Nanobody mutations against 4-chlorobenzoate-CoA ligase from Micrococcales

Target sequence: MNVSPDAVEHVLADVDGVAEACVVGLPDDEWGQSVTAVLVLRPGATAPTLATVRAAVAGRLGAPSAPRGVVVVGSLPLRGPGKPDRSAVAVLARDLLAH

Starting nanobody, numbered sequentially like the target: EVQLQASGGGLVQAGGSLRLSCAASGRTSGLYFIAWFRQAPGKEREFVTAIFLRSGSTSYTDSVKGRFTISRDNAKNTVYLEMNSLKPEDTAVYYCATTKVLIPLSILTANNLAYWGQGTQVTVSS

A model of the two together, with the target as the first chain:
């Protein structure tokens, strides 16, 4: 069963403090690939915890859709006006995780 | 859950030095960084410095660069803040804080962070 990135992103946009969301797959030693939520926060917002993100997604879409990681960025790379570039977002998230 | 304990504050003359410690305990897995914030009377909490625990990469607010040094001892789950050449304007309550979400150090704000230690008072007299 495939996780729908667009459906997950729609749910995440309703989480308190989230301005933008992009869902990407990242390498994971345990799972081969894991679904990660990459978020831009509203000004002044508290970053939601992984538990909050997972609960929101699981409640709307079921547990298999819930991301296993959360990363915050300042802005989402775009591939066109208003269109996040998922592969560029994945690179950005991976670079942060190297720290 | 995660608990942070800040210590090392005190009263010091201008030009002096202090070393603050922030010890993390409880459920510390999943922490990426620890940050120091400070709050002077009548002001909002402001970012001072932070360190990524794995890489050791740091960020400093401009007013403390060259005077403050953040470091970590991962074996002790502890972060240190060496404060040198202290000025009266460094007077504040210093807090350490973190969260279990990866955030670039350059965009940290107090509101982003979920876990806060009790503050430690630093007073720098003229």
């Amino acid at each position: 069963m495939n996780v729908s990135p667009d459906a997950v992103e729609h749910v995440l946009a309703d989480v308190d403090g989230v301005a933008e969301a992009c869902v990407v797959g990242l390498p994971d030693d345990e799972w081969g690939q894991s679904v990660t939520a990459v978020l831009v926060l509203r000004p002044g917002a508290t970053a939601p915890t992984l538990a909050t993100v997972r609960a929101a997604v699981a409640g709307r879409l079921g547990a298999p859709s819930a991301p296993r990681g959360v990363v915050v960025v300042g802005s989402l790379p775009l591939r066109g006006p208003g269109k996040p570039d998922r592969s560029a977002v994945a690179v950005l998230a991976r670079d942060l995780l190297a720290h | 859950e995660v608990q942070l304990q800040a210590s090392g504050g005190g009263l010091v003359q201008a030009g002096g030095s202090l070393r603050l410690s922030c010890a993390a305990s409880g459920r510390t897995s999943g922490l990426y960084f620890i940050a120091w914030f400070r709050q002077a009377p009548g002001k909002e909490r402001e970012f001072v410095t932070a360190i990524f625990l794995r890489s050791g990469s740091t960020s400093y607010t401009d007013s403390v660069k060259g005077r403050f040094t953040i470091s970590r001892d991962n074996a002790k789950n502890t972060v240190y803040l060496e404060m040198n050449s202290l000025k009266p304007e460094d007077t504040a309550v210093y807090y350490c804080a973190t969260t279990k979400v990866l955030i670039p150090l350059s965009i940290l704000t107090a509101n982003n962070l979920a876990y806060w230690g009790q503050g430690t008072q630093v007073t720098v007299s003229s």

All structures and binding effects were predicted by computer, not measured.

Candidate 1. L102F changed a CDR3 leucine that lay against target V71, L96 and L97 and hydrogen-bonded, backbone to backbone, with target V72. The mutation was expected to strengthen the complex, and this candidate became the template, the best design so far. Phenylalanine kept those contacts and added a backbone bond with target V70, perhaps by seating the loop more closely along that strand.

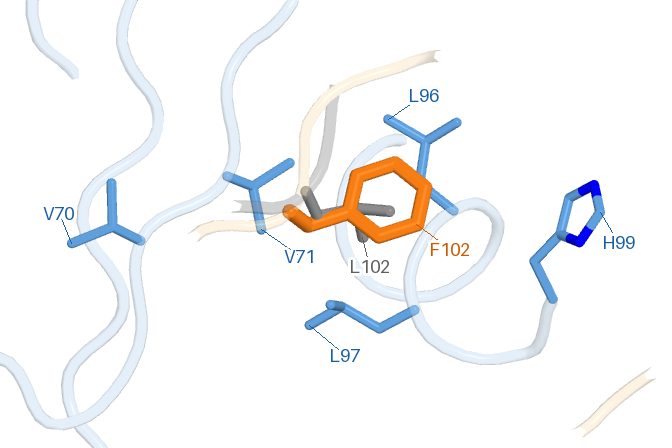
L102F near target V70, V71, L96 and L97, with the old side chain gray, the new one orange and target residues blue. Dashes in these pictures mark polar contacts in a single prediction; only those that persist from model to model count as bonds in the text.

Candidate 2. G30S replaced a CDR1 glycine that had no stable contact with the target. Scoring suggested poorer binding, so the template stayed. Serine made no lasting contact either, leaving the loss unexplained by the interface.

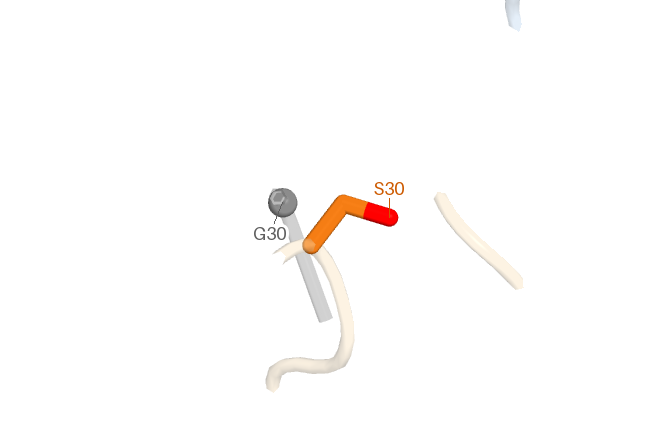
G30S, with no target residue close enough to be drawn.

Candidate 3. P104F altered a CDR3 proline resting on target V72. The prediction was greatly reduced binding, and the mutation was dropped. The complex could not be modelled reliably, possibly because the aromatic ring was too bulky here.

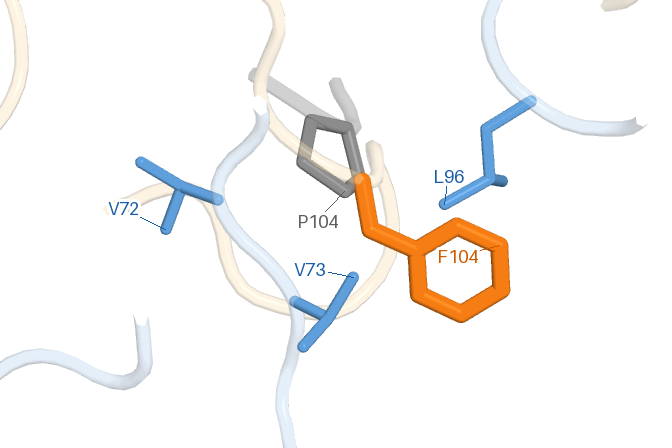
P104F near target V72, V73 and L96.

Candidate 4. F102M replaced the CDR3 phenylalanine that touched target V71, L96 and L97 and had backbone bonds with target V70 and V72. The variant showed improved predicted binding and became the template. Methionine kept all but the V70 bond. Binder R54 gained a bond to the backbone of target A98, binder P104 reached target V73, and binder V101 traded target T49 for A47. A flexible side chain may have let the neighboring residues settle better.

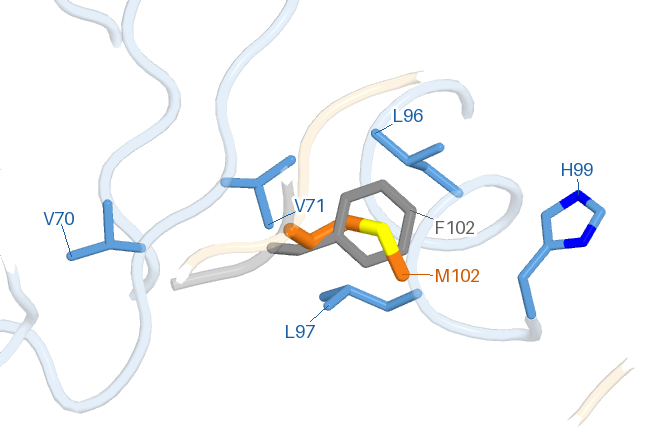
F102M near target V70, V71, L96 and L97.

Candidate 5. F52L changed the CDR2 phenylalanine lying against target H99. It was expected to weaken the complex greatly and was not kept. Leucine still touched H99 and binder V101 regained target T49, but hydrogen bonds were lost from binder R54 to target L97 and A98, and from binder S55 to H99. The flat ring had probably helped position CDR2 against the histidine.

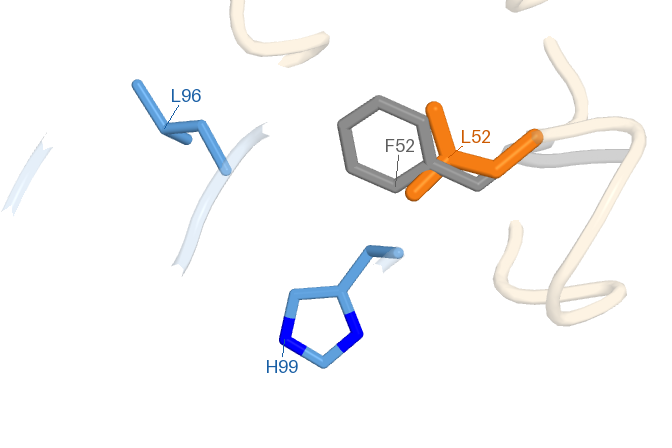
F52L near target L96 and H99.

Candidate 6. M102Q replaced the CDR3 methionine that contacted target V71, L96 and L97 and the V72 backbone. Scoring suggested essentially unchanged binding, and methionine stayed. Glutamine kept the V72 bond and L96 contact but left V71 and L97, while binder R54 lost its L97 bond. A new hydrogen bond from glutamine to the L96 backbone may have compensated, along with binder V101 reaching V71.

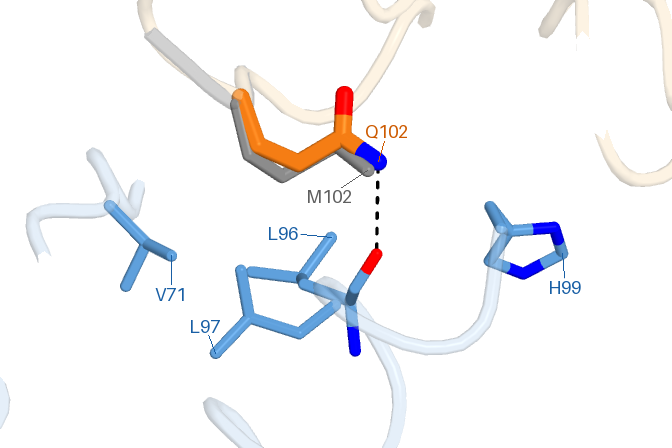
M102Q near target V71, L96 and L97.

Candidate 7. S55N changed a CDR2 serine that touched and hydrogen-bonded to target H99. The model called for reduced binding, so serine remained. Asparagine still touched H99 but bonded backbone to backbone instead. Binder V101 lost target A47, and binder I107 replaced P104 against target V73. The small hydroxyl group probably suited the histidine better than a longer amide.

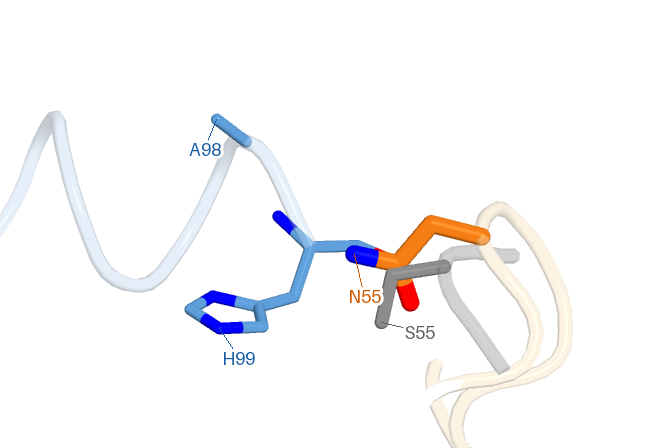
S55N near target A98 and H99.

Candidate 8. P104D replaced the CDR3 proline, which now lay against target V73 and L96. The variant showed improved predicted binding and became the template. Aspartate kept the L96 contact and formed a backbone bond with target V72, plausibly using the backbone NH that proline lacks. Binder R54 also gained a bond to the target H99 backbone, while binder V101 and I107 reached target T49 and V73, respectively.

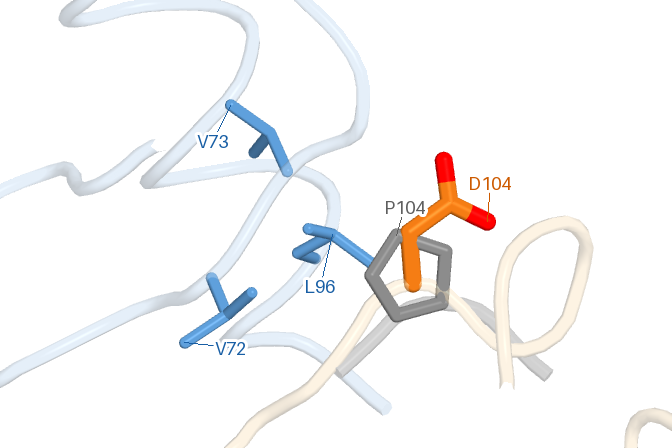
P104D near target V72, V73 and L96.

Candidate 9. F52M again changed the CDR2 ring beside target H99. It was expected to weaken the complex and was set aside. Methionine touched H99, but binder R54 lost its bonds to the backbone of target L97, A98 and H99. As with leucine, hydrophobicity alone seemed unable to replace the ring's shape.

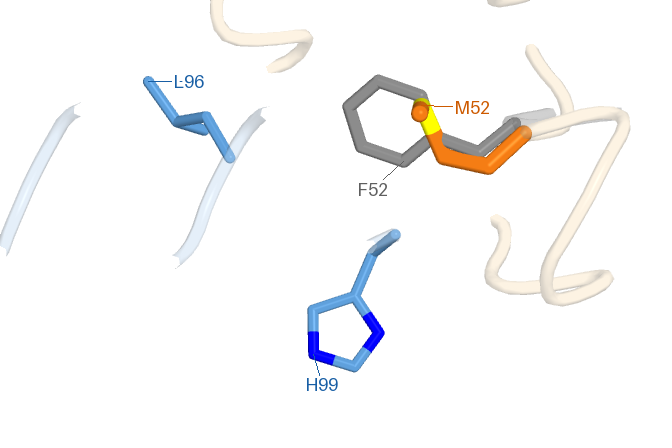
F52M near target L96 and H99.

Candidate 10. S55P replaced the CDR2 serine hydrogen-bonded to target H99. Scoring suggested much poorer binding, and the template stood. Proline touched H99 without bonding to it, and binder R54 lost its bonds to target L97, A98 and H99. Proline cannot donate a hydrogen bond, and its rigidity may also have distorted the loop.

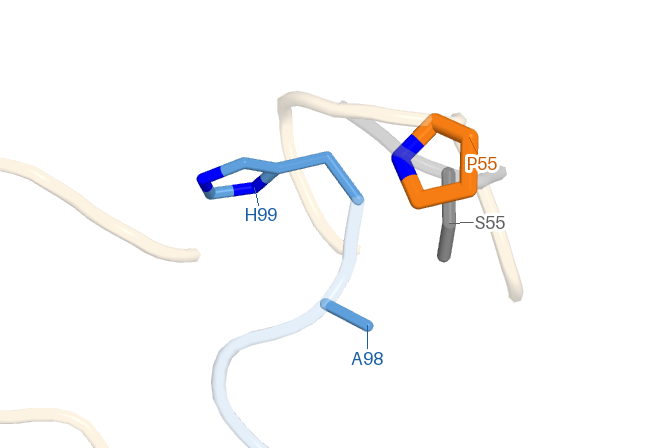
S55P near target A98 and H99.

Candidate 11. D104L changed the CDR3 aspartate that touched target L96 and had a backbone bond with target V72. The prediction was little effect on binding, so aspartate stayed. Leucine made the same contacts, while binder F52 gained target L96 and binder V101 lost target V70. This suggested that the backbone bond mattered more than the charge.

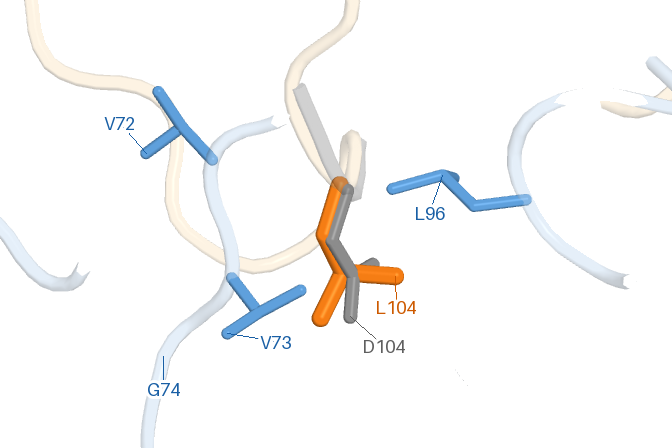
D104L near target V72, V73, G74 and L96.

Candidate 12. V101P altered a CDR3 valine set against target T49 and V70. The variant showed greatly reduced predicted binding and was discarded. No dependable pose emerged. Proline may have disrupted the extended backbone that let the next binder residues pair with the target strand.

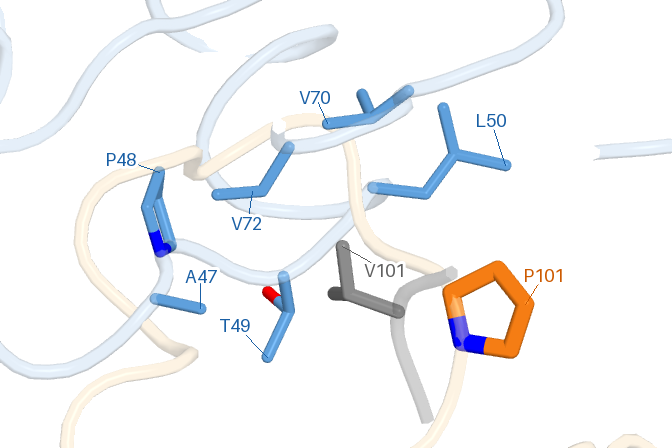
V101P laid onto the template's pose, near target A47, T49, L50 and V70.

Candidate 13. I103E replaced a CDR3 isoleucine resting on target V72. It was expected to weaken the complex severely and was not adopted. The model could not place this nanobody with confidence. Burying a charge against a hydrophobic surface was a likely cause.

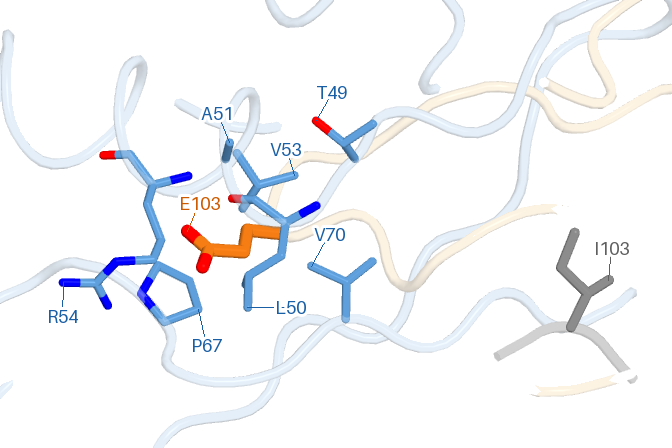
I103E laid onto the template's pose, near target T49, L50, V53 and V70.

Candidate 14. I107L changed a CDR3 isoleucine touching target V73 and G74. Scoring suggested poorer binding, so isoleucine remained. Leucine touched the same residues, though binder R54 lost its bond to the target H99 backbone. The local contacts offered no clear explanation.

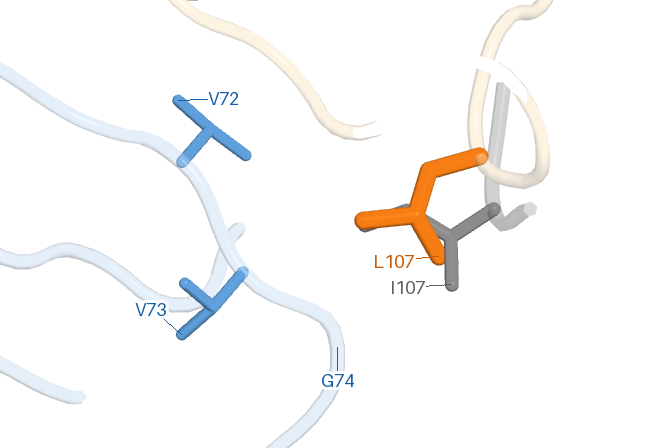
I107L near target V72, V73 and G74.

Candidate 15. Y32L replaced a CDR1 tyrosine that only grazed target L97. The predicted result was greatly reduced binding, and the template was retained. The nanobody shifted, putting the leucine against target V72. Binder V101 lost target T49 and V70, and binder R54 lost its bond to target A98. The ring may have supported the binding loops despite its slight direct contact.

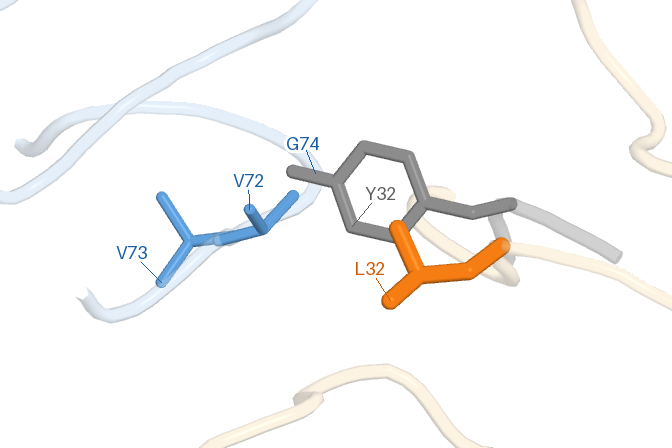
Y32L near target V72, V73 and G74, with the old binder laid onto the new pose.

Candidate 16. N111L changed a CDR3 asparagine that touched target G44 and hydrogen-bonded through its backbone to target T46. The variant showed reduced predicted binding and was dropped. Leucine preserved these contacts, so they did not explain the loss. A polar side chain may simply have suited this loop edge better.

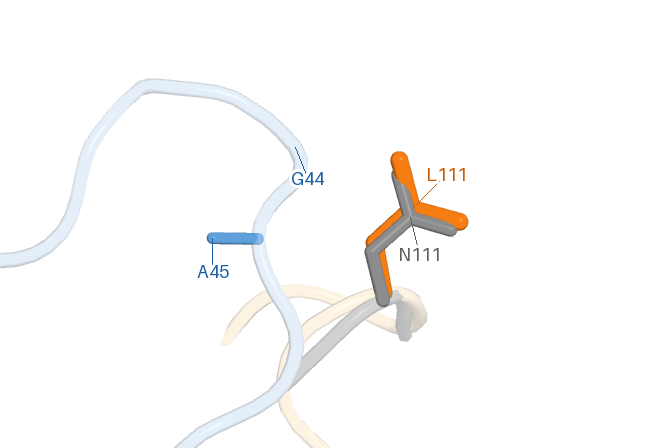
N111L near target G44 and A45.

Candidate 17. Y32F removed the hydroxyl from the CDR1 tyrosine that brushed target L97. It was expected to leave the complex about as strong, and tyrosine stayed. Phenylalanine made the same light contact. Taken with Y32L, this pointed to the ring as the useful part.

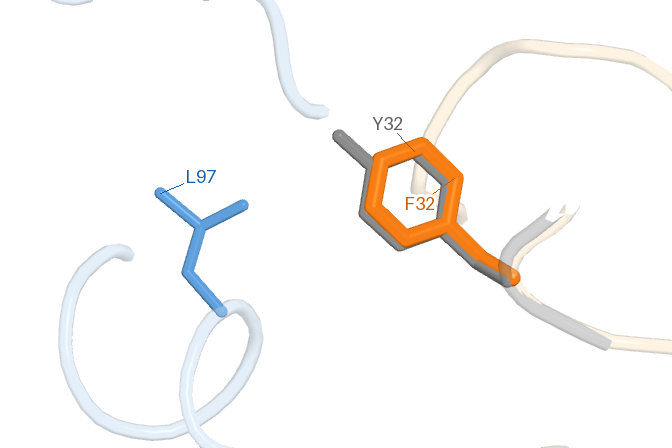
Y32F near target L97.

Candidate 18. R54V replaced the CDR2 arginine that touched target H99 and bonded to the backbone of target L97, A98 and H99. Scoring suggested roughly unchanged binding, so the template stood. Valine kept only the contact with H99, while binder S55 gained a backbone bond with that residue. Either this compensated or the arginine's bonds were worth little, and their loss in earlier candidates may have been a symptom rather than a cause.

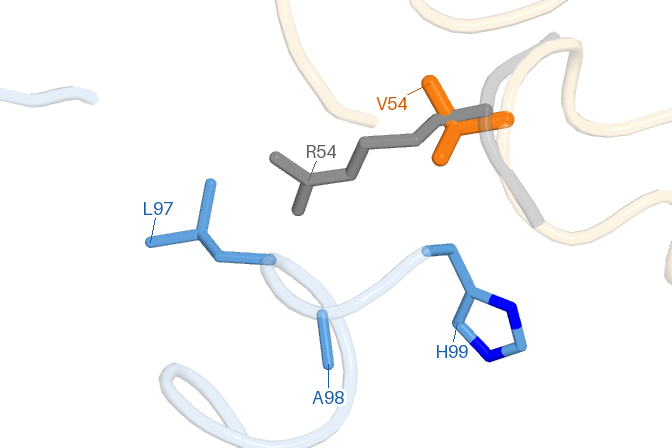
R54V near target L97, A98 and H99.

The best design was candidate 8, which carried L102M+P104D relative to the start. It had a confidently modelled interface and far better predicted binding than the starting nanobody.

Final sequence: EVQLQASGGGLVQAGGSLRLSCAASGRTSGLYFIAWFRQAPGKEREFVTAIFLRSGSTSYTDSVKGRFTISRDNAKNTVYLEMNSLKPEDTAVYYCATTKVMIDLSILTANNLAYWGQGTQVTVSS

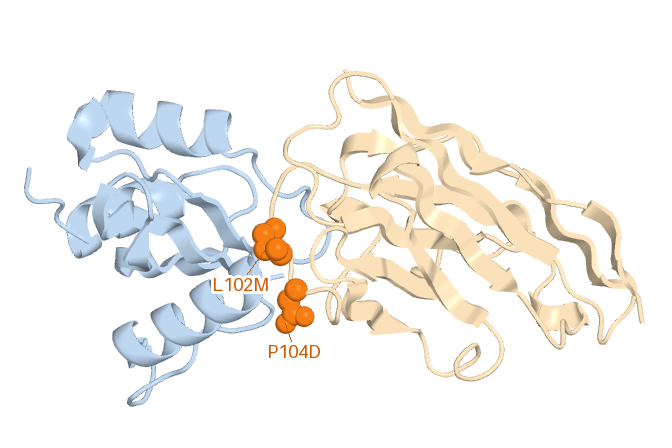
The whole final complex, with the target pale blue, the binder pale orange and side chains that differ from the start as orange spheres.

The predictions favored a CDR3 running along the target's V70 to V72 strand, with binder positions 102 and 104 bonding to the V72 backbone. Binder V101 and I103 supplied hydrophobic contacts, and proline at 101 or glutamate at 103 fared very poorly. Position 102, facing target V71, L96 and L97, did best with a long, flexible methionine or glutamine. Position 104 took aspartate or leucine about equally, with proline less favorable and phenylalanine best avoided. Farther along CDR3, isoleucine at 107 and asparagine at 111 were each preferred to leucine.

Against target H99, the predictions favored an aromatic ring at binder position 52 over leucine or methionine, and a small hydrogen-bonding serine at 55 over asparagine or, especially, proline. Position 54 accepted arginine or valine. In CDR1, they favored glycine over serine at 30 and an aromatic ring at 32, even though both positions had little or no contact with the target.